The target is a ribbon-helix-helix domain-containing protein from Azospirillum, or possibly one domain of it. The site considered here is a mostly helical surface with aromatic, aliphatic and charged side chains, along with a few loop residues.

Target sequence: MAGTGGGKEGPILVCRNVKVSGRRTSLRMEPYIWDSLKEICERERLTLNEICTQIDGRRGEANLTASIRVFIVSYYRTAIGNRGFAEDGPSPILRRALDDAVPLED

The starting design, a helical minibinder of 94 residues: MSEEESLEKFEELLERLEEAIKTLREKGPYPDLLERAERFLRLSRGLRRFFAGAFAEEEEEEEEGEESEEAEFMRELMREMIKLLEEISRRLSQ

This is the structural model for those sequences.
Amino acid sequence: MAGTGGGKEGPILVCRNVKVSGRRTSLRMEPYIWDSLKEICERERLTLNEICTQIDGRRGEANLTASIRVFIVSYYRTAIGNRGFAEDGPSPILRRALDDAVPLED
Amino acid sequence: MSEEESLEKFEELLERLEEAIKTLREKGPYPDLLERAERFLRLSRGLRRFFAGAFAEEEEEEEEGEESEEAEFMRELMREMIKLLEEISRRLSQ
Repeated sequence: MAGTGGGKEGPILVCRNVKVSGRRTSLRMEPYIWDSLKEICERERLTLNEICTQIDGRRGEANLTASIRVFIVSYYRTAIGNRGFAEDGPSPILRRALDDAVPLED
Repeated sequence: MSEEESLEKFEELLERLEEAIKTLREKGPYPDLLERAERFLRLSRGLRRFFAGAFAEEEEEEEEGEESEEAEFMRELMREMIKLLEEISRRLSQ
């Protein structure tokens, strides 16, 4: 019986169920992470499930919670850089943030 | 500089950017710069809560001097905000 290797001994974690790629997944993350995802969802007009599904689809074997943290930082870094939100089609900021979360490419 | 001090500087820069935007709206025929500045302010205000939450959660591990990814990102944003403030000032001086 393997115990949990690490602890959530530090920050307060909020646990929420999300539907990721058609499956219910329980995520435990700090409140500020949930708040950041909410803001990104509002800007991109996506649901939390949709954003998590897209991150999940691109993370490969990486931990989903860790991938979400990387995505949030990448999203805001891209949005604040010189890219802007001028496009008609799919958001280039969202695409860039998702692409930066992809671990490998040949 | 401590993370608390950095957050205070971040807030100060946001206030300066807000004031610069008001001036830009009143004086300038620079709609593209105004739009960029307004978007930057809106995004950065959202990040204020992100940083405040991240730094509150980090209080327990201050002894090792390794700067968090969030702290580094905030410094990056402050640098970009200063650049934006400088550009606004430059345009308004013309």

Every structure and binding outcome below comes from calculation, and none from a laboratory measurement. Each round makes substitutions in the binder, working from the current lead, the best design so far. At first this is the starting design, which has no reliable placement on the target, so its contacts are unknown.

Round 1. What happens when three binder glutamates change: Glu57 to Leu in helix 2, and Glu70 to Ile and Glu76 to Arg in helix 3?

Prediction: The variant ranks worse. It has no reliable placement either, so contacts offer no explanation.

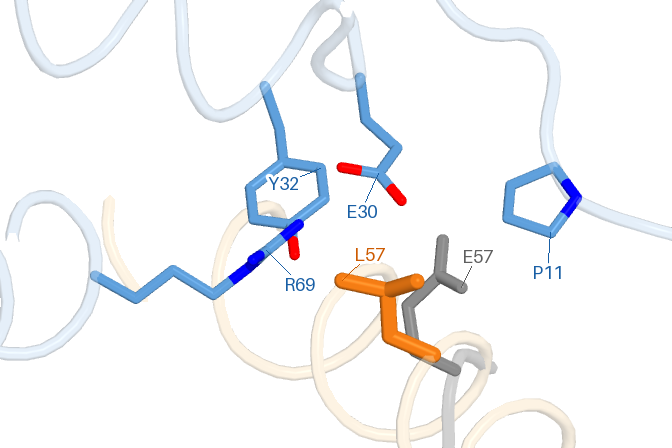
Glu57 to Leu near target Pro11, Glu30, Tyr32 and Arg69, with the old binder overlaid on the new pose, the old side chain gray, the new one orange and target residues blue. Here and below, any dashes link polar atoms that lie close in one sampled model; the text follows the consensus of the predictions, so the two can differ.

Round 2. How does the design respond to Arg39 to His in helix 2 and Glu70 to Asn in helix 3?

Prediction: Predicted affinity is about the same, and the binding geometry stays uncertain. Neither substitution is kept.

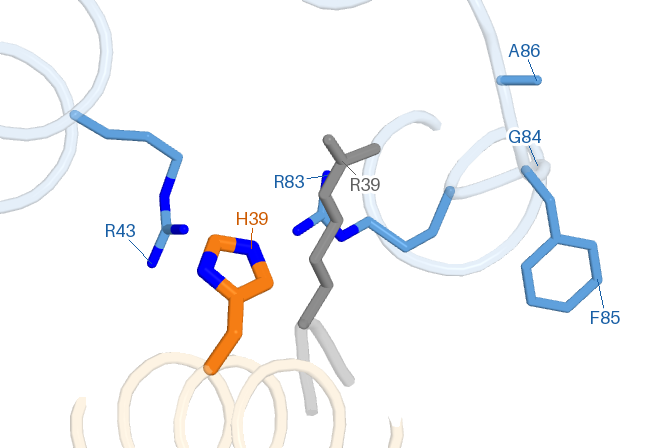
Arg39 to His, with target Arg43, Arg83 and Phe85.

Round 3. What follows from Leu47 to Asn in helix 2, combined with Glu70 to Arg and Glu76 to Tyr?

Prediction: The calculation disfavors the set and settles on no pose. Asparagine generally suits helices poorly, which may contribute.

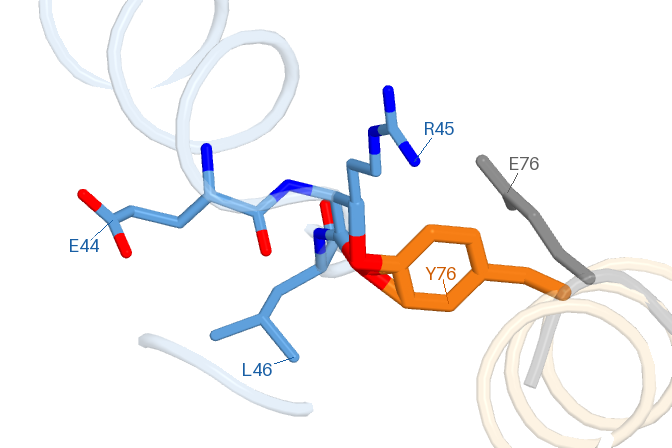
Glu76 to Tyr near target Glu44, Arg45 and Leu46, with the old binder overlaid on the new pose.

Round 4. Does Glu69 to Ser, alone in helix 3, make a difference?

Prediction: The ranking is essentially unchanged. Removing this charge leaves the placement unresolved, and Glu69 stays.

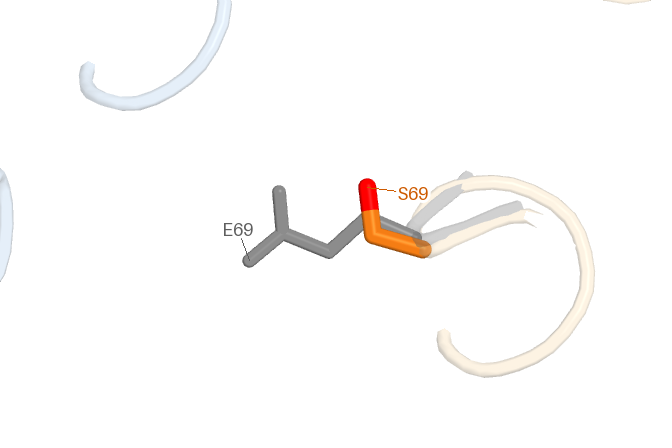
Glu69 to Ser, with the old binder overlaid on the new pose and no target residue near enough to draw.

Round 5. What if two leucines become aromatic, Leu43 to Phe in helix 2 and Leu77 to Phe in helix 3?

Prediction: The design is predicted to bind more weakly. Without a dependable pose, the loss cannot be traced to either ring.

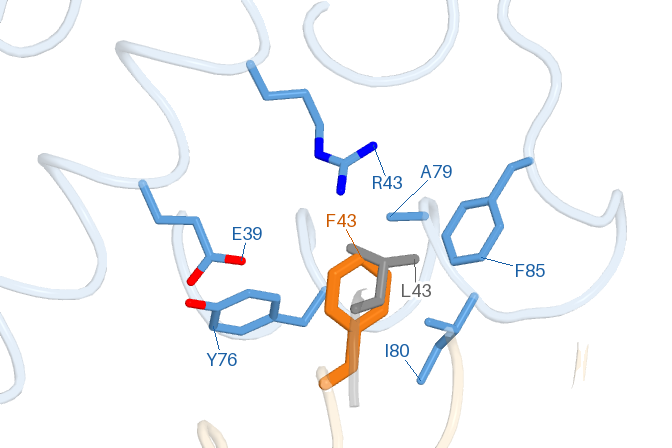
Leu43 to Phe, with target Arg43, Tyr76, Ala79 and Ile80.

Round 6. How does Gly53 to Asp in helix 2 fare alongside Leu77 to Ile?

Prediction: This is a predicted loss, with no trustworthy contacts to explain it. The starting design remains the current lead.

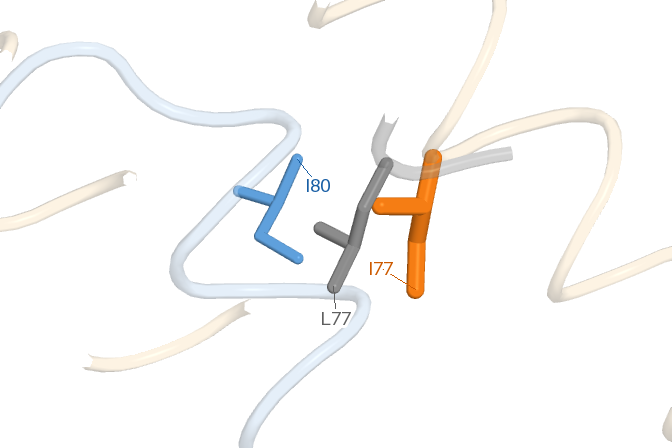
Leu77 to Ile beside target Ile80.

Round 7. What comes of Glu35 to Arg and Leu47 to Ala, both in helix 2?

Prediction: The pair is favored by the calculation and becomes the current lead. The binder now has a credible pose, in which Ala47 rests against target Tyr76 while Arg35 makes no lasting target contact. A small methyl group may let the helix approach the tyrosine ring more closely than leucine allows, though an indirect effect of Arg35 cannot be excluded.

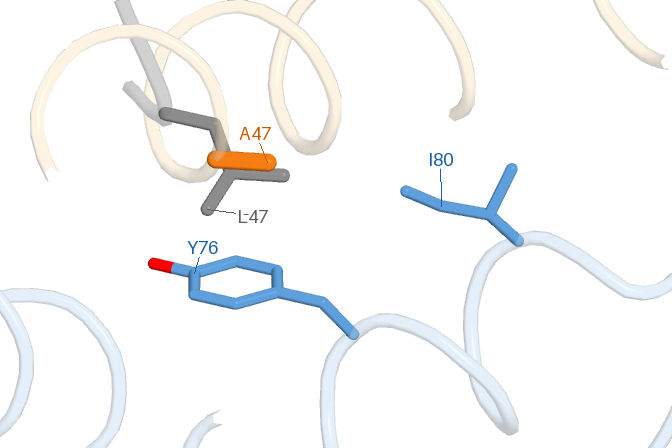
Leu47 to Ala, with target Tyr76 and Ile80.

Round 8. Binder Arg39 lies against target Phe85 and forms a salt bridge with target Glu87, while binder Glu76 pairs with target Arg77. What do Arg39 to Tyr and Glu76 to Arg do?

Prediction: Predicted affinity falls, and the pose becomes uncertain. The likely cause is the removal of two complementary charges, with Arg76 also bringing a positive charge toward target Arg77. The share of each substitution is unknown.

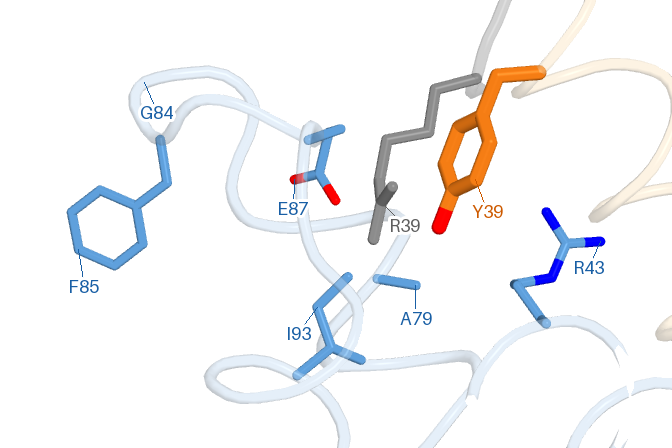
Arg39 to Tyr, with target Arg43, Phe85 and Glu87.

Round 9. Binder Gly46, in helix 2, only grazes target Glu39 and Tyr76. What is the effect of Gly46 to Tyr?

Prediction: The variant ranks far worse and can no longer be placed reliably. This single substitution accounts for the loss. Glycine probably marks a point of close approach, where an aromatic ring has no room.

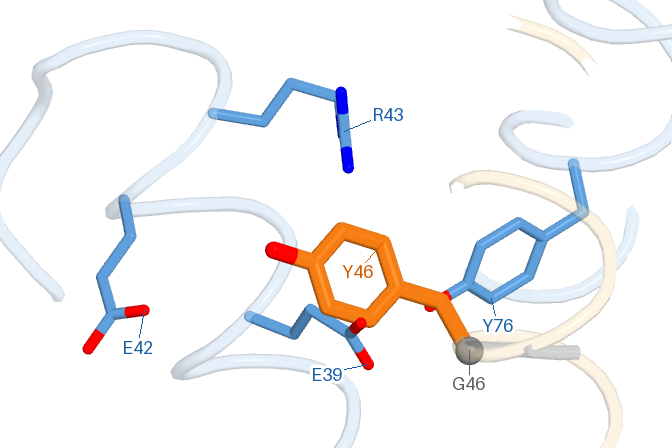
Gly46 to Tyr, overlaid on the earlier pose near target Glu39, Glu42, Arg43 and Tyr76.

Round 10. Binder Leu43 sits among target Arg43, Tyr76, Ala79 and Ile80. Binder Glu57 brushes target Pro11 and Glu30, and binder Glu76 bridges to target Arg77. How do Leu43 to Gln, Glu57 to Met and Glu76 to His fare together?

Prediction: The predicted loss is large, and no clear pose remains. A polar amide in a mostly nonpolar patch and a lost salt bridge are both plausible causes, which this round cannot separate.

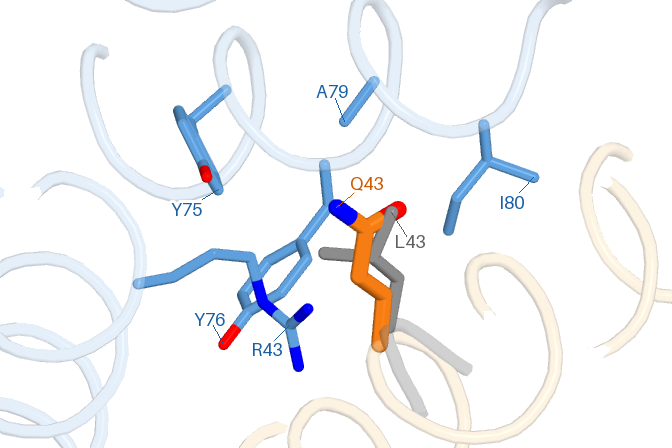
Leu43 to Gln, overlaid on the earlier pose near target Arg43, Tyr76, Ala79 and Ile80.

Round 11. Binder Arg91, late in helix 3, has no regular partner on the target. What does Arg91 to Lys change?

Prediction: The design ranks about the same, and the substitution is not kept. Lys91 also lacks a steady contact, and keeping the same charge outside the interface presumably disturbs little.

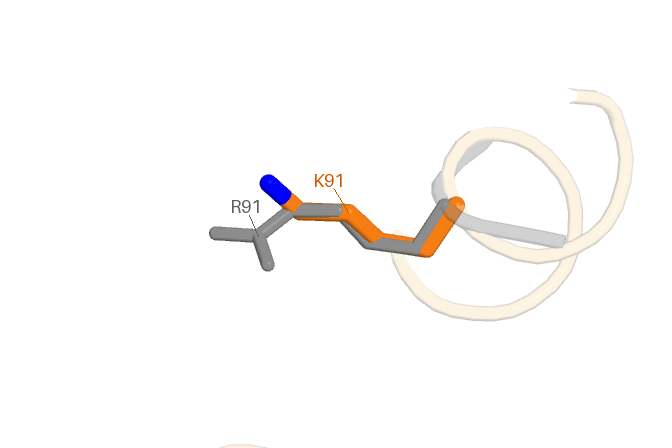
Arg91 to Lys, with the old binder overlaid on the new pose and no target residue within drawing range.

Round 12. In helix 2, binder Arg49 forms a salt bridge with target Glu39, and binder Phe50 nestles against target Tyr32, Ile72 and Val73. What results from Arg49 to Tyr with Phe50 to Ile?

Prediction: Predicted affinity falls sharply, and the placement becomes unreliable. Tyrosine cannot replace the charge, and the shorter, branched isoleucine may fail to fill the space of the ring. Either could dominate.

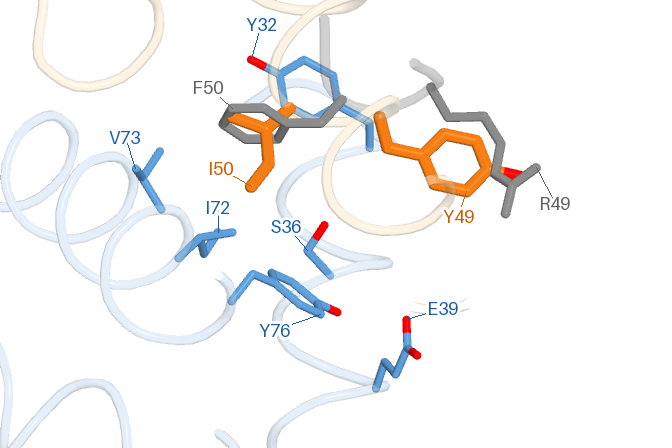
Phe50 to Ile and Arg49 to Tyr, with target Tyr32, Glu39, Ile72 and Val73.

Round 13. Binder Arg36, in helix 2, makes no consistent target contact, while Phe50 occupies the patch just described. What about Arg36 to Asn with Phe50 to Tyr?

Prediction: The pair is disfavored by the calculation, which yields no dependable pose. The added hydroxyl may be costly to bury beside target Ile72 and Val73, although Asn36 could also weaken the helix.

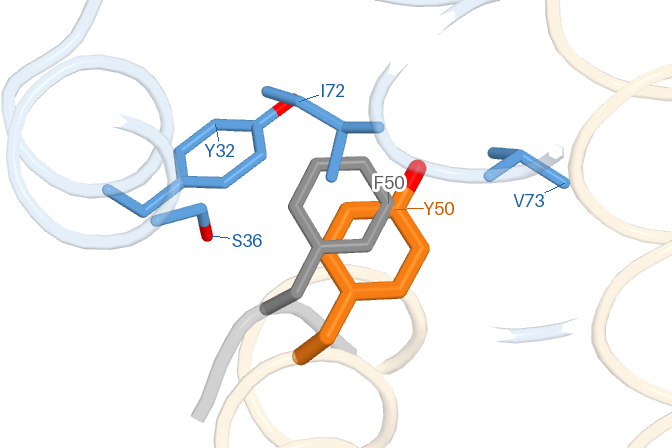
Phe50 to Tyr, overlaid on the earlier pose near target Tyr32, Ser36, Ile72 and Val73.

Round 14. Binder Arg42, in helix 2, lightly touches target Glu39 and Arg43. Binder Glu58 lies in a loop without a steady partner, and binder Leu77 leans on target Ile80. What do Arg42 to Glu, Glu58 to Ala and Leu77 to Tyr bring?

Prediction: The design is predicted to bind far more tightly, and all three substitutions enter the current lead. Glu42 just reaches target Arg43, Ala58 has no stable contact, and Tyr77 lies against target Ile80. Elsewhere, binder Leu43 exchanges target Ile80 for Tyr75, binder Glu57 settles against target Tyr32, and binder Phe73 gains target Ile80. Relief of repulsion near target Arg43 and the broader surface of Tyr77 may both help, but neither is tested alone.

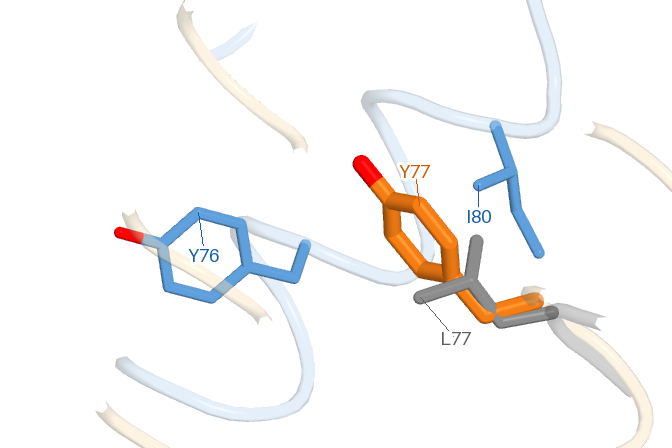
Leu77 to Tyr, with target Tyr76 and Ile80.

Round 15. Binder Leu43 now touches target Arg43, Tyr75 and Ala79, and the binder's loop residue Glu60 has no steady contact. Binder Phe73, in helix 3, covers target Val73, Tyr76, Arg77 and Ile80. How do Leu43 to Ile, Glu60 to Arg and Phe73 to Leu compare?

Prediction: Predicted affinity holds roughly level, so the current lead stands. The pose shifts, however. Ile43 meets target Arg43, Tyr76 and Ala79, Arg60 touches target Pro11 and pairs with target Glu30, and Leu73 moves to target Val70. Binder Phe50 gains target Tyr76, binder Phe51 gains target Val73, and binder Glu57 bridges to target Arg69. Meanwhile, binder Glu76 loses its salt bridge, and both it and binder Tyr77 leave target Ile80. The gains and losses appear to cancel.

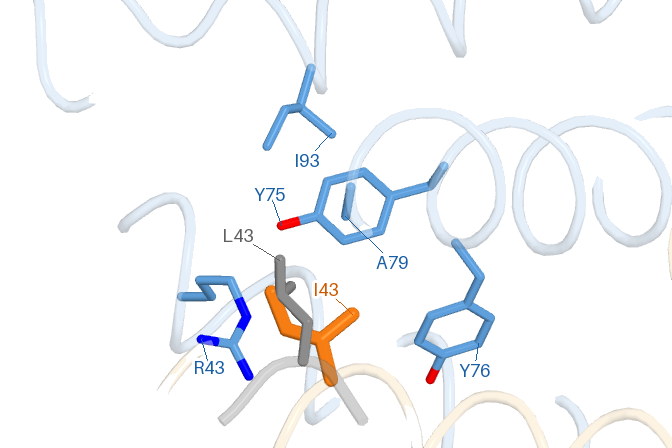
Leu43 to Ile, with target Arg43, Tyr75, Tyr76 and Ala79.

Round 16. Binder Leu7 and Glu12, in helix 1, have no lasting target contacts, while Ala54 in helix 2 touches target Tyr32. What follows from Leu7 to Met, Glu12 to Arg and Ala54 to Ile?

Prediction: The combination ranks worse. Ile54 still meets target Tyr32, and the helix 1 positions remain unengaged. Binder Phe50 gains target Tyr76, while binder Leu43 loses target Tyr75. Extra bulk at position 54 might nudge the helix, but the contacts give no clear explanation.

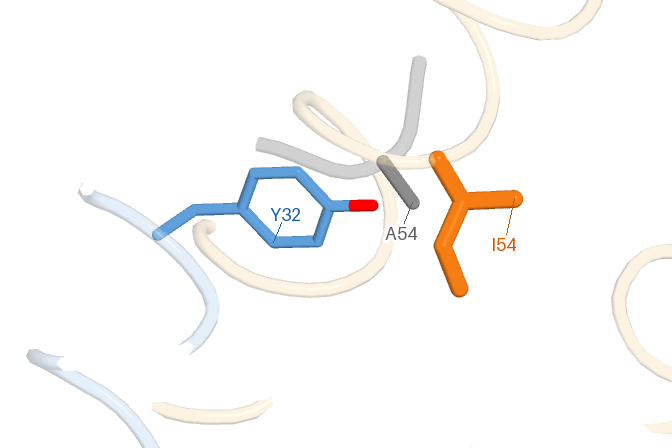
Ala54 to Ile beside target Tyr32.

Round 17. Neither Arg48 in binder helix 2 nor Glu69 in helix 3 consistently touches the target. Do Arg48 to Glu and Glu69 to Ser matter?

Prediction: Together they give a predicted loss. Neither new residue engages the target, but binder Phe73 loses target Val73. Glu69 to Ser is neutral in round 4, though in a different background, so an indirect effect of the charge reversal at position 48 seems the likelier cause.

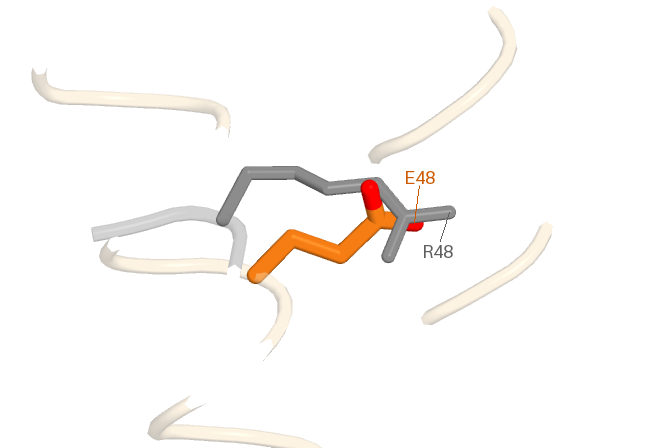
Arg48 to Glu, with no target residue close enough to show.

Round 18. Binder Phe73 contacts target Val73, Tyr76, Arg77 and Ile80. What does Phe73 to Leu do by itself?

Prediction: Predicted affinity rises, and the variant becomes the current lead. Leu73 keeps target Val73, Tyr76 and Arg77. Binder Glu70 now reaches target Val73, and binder Tyr77 rests on target Tyr76 and hydrogen bonds to its backbone. Binder Phe40 loses target Ile80, and binder Leu43 loses target Tyr75. The smaller leucine may let helix 3 seat more snugly, a benefit that the accompanying substitutions apparently mask in round 15.

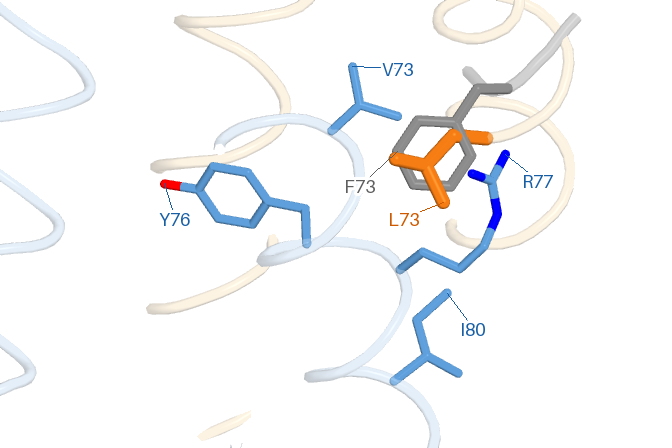
Phe73 to Leu, with target Val73, Tyr76, Arg77 and Ile80.

The round 18 design is the best overall, ranking far better than the start and having a confidently modelled interface. It carries Glu35 to Arg, Arg42 to Glu, Leu47 to Ala, Glu58 to Ala, Phe73 to Leu and Leu77 to Tyr.

Final sequence: MSEEESLEKFEELLERLEEAIKTLREKGPYPDLLRRAERFLELSRGARRFFAGAFAEAEEEEEEGEESEEAELMREYMREMIKLLEEISRRLSQ

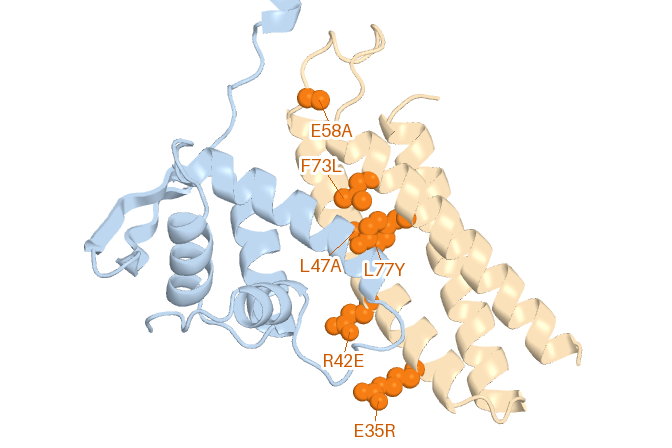
The whole final complex, with the target pale blue, the binder pale orange and side chains that differ from the start as orange spheres.

For this target, the predictions favor a largely nonpolar face built from binder helices 2 and 3. On helix 2, aliphatic Leu43 meets target Arg43, Tyr76 and Ala79, and the plain aromatic ring of Phe50 meets target Tyr32, Ser36, Ile72 and Val73. Small binder residues surround them: Gly46, Ala47 against target Tyr76, and Ala54 against target Tyr32. On helix 3, leucine is preferred to phenylalanine at position 73, and Tyr77 supplies both packing and a hydrogen bond. Binder Glu70 and Glu80 extend the contact to target Val73 and Ile80, respectively.

Around this face, the predictions favor keeping positive side chains at binder positions 39 and 49, opposite target Glu87 and Glu39. The charge matching is imperfect, since binder Arg36 lies near target Arg83 and binder Glu57 near target Glu30.

The clearest thing to avoid is bulk at binder position 46. With less certainty, because the substitutions come in groups, the predictions also disfavor a polar residue at 43, a charge reversal at 48, a larger residue at 54, and replacement of Phe50 or Glu76.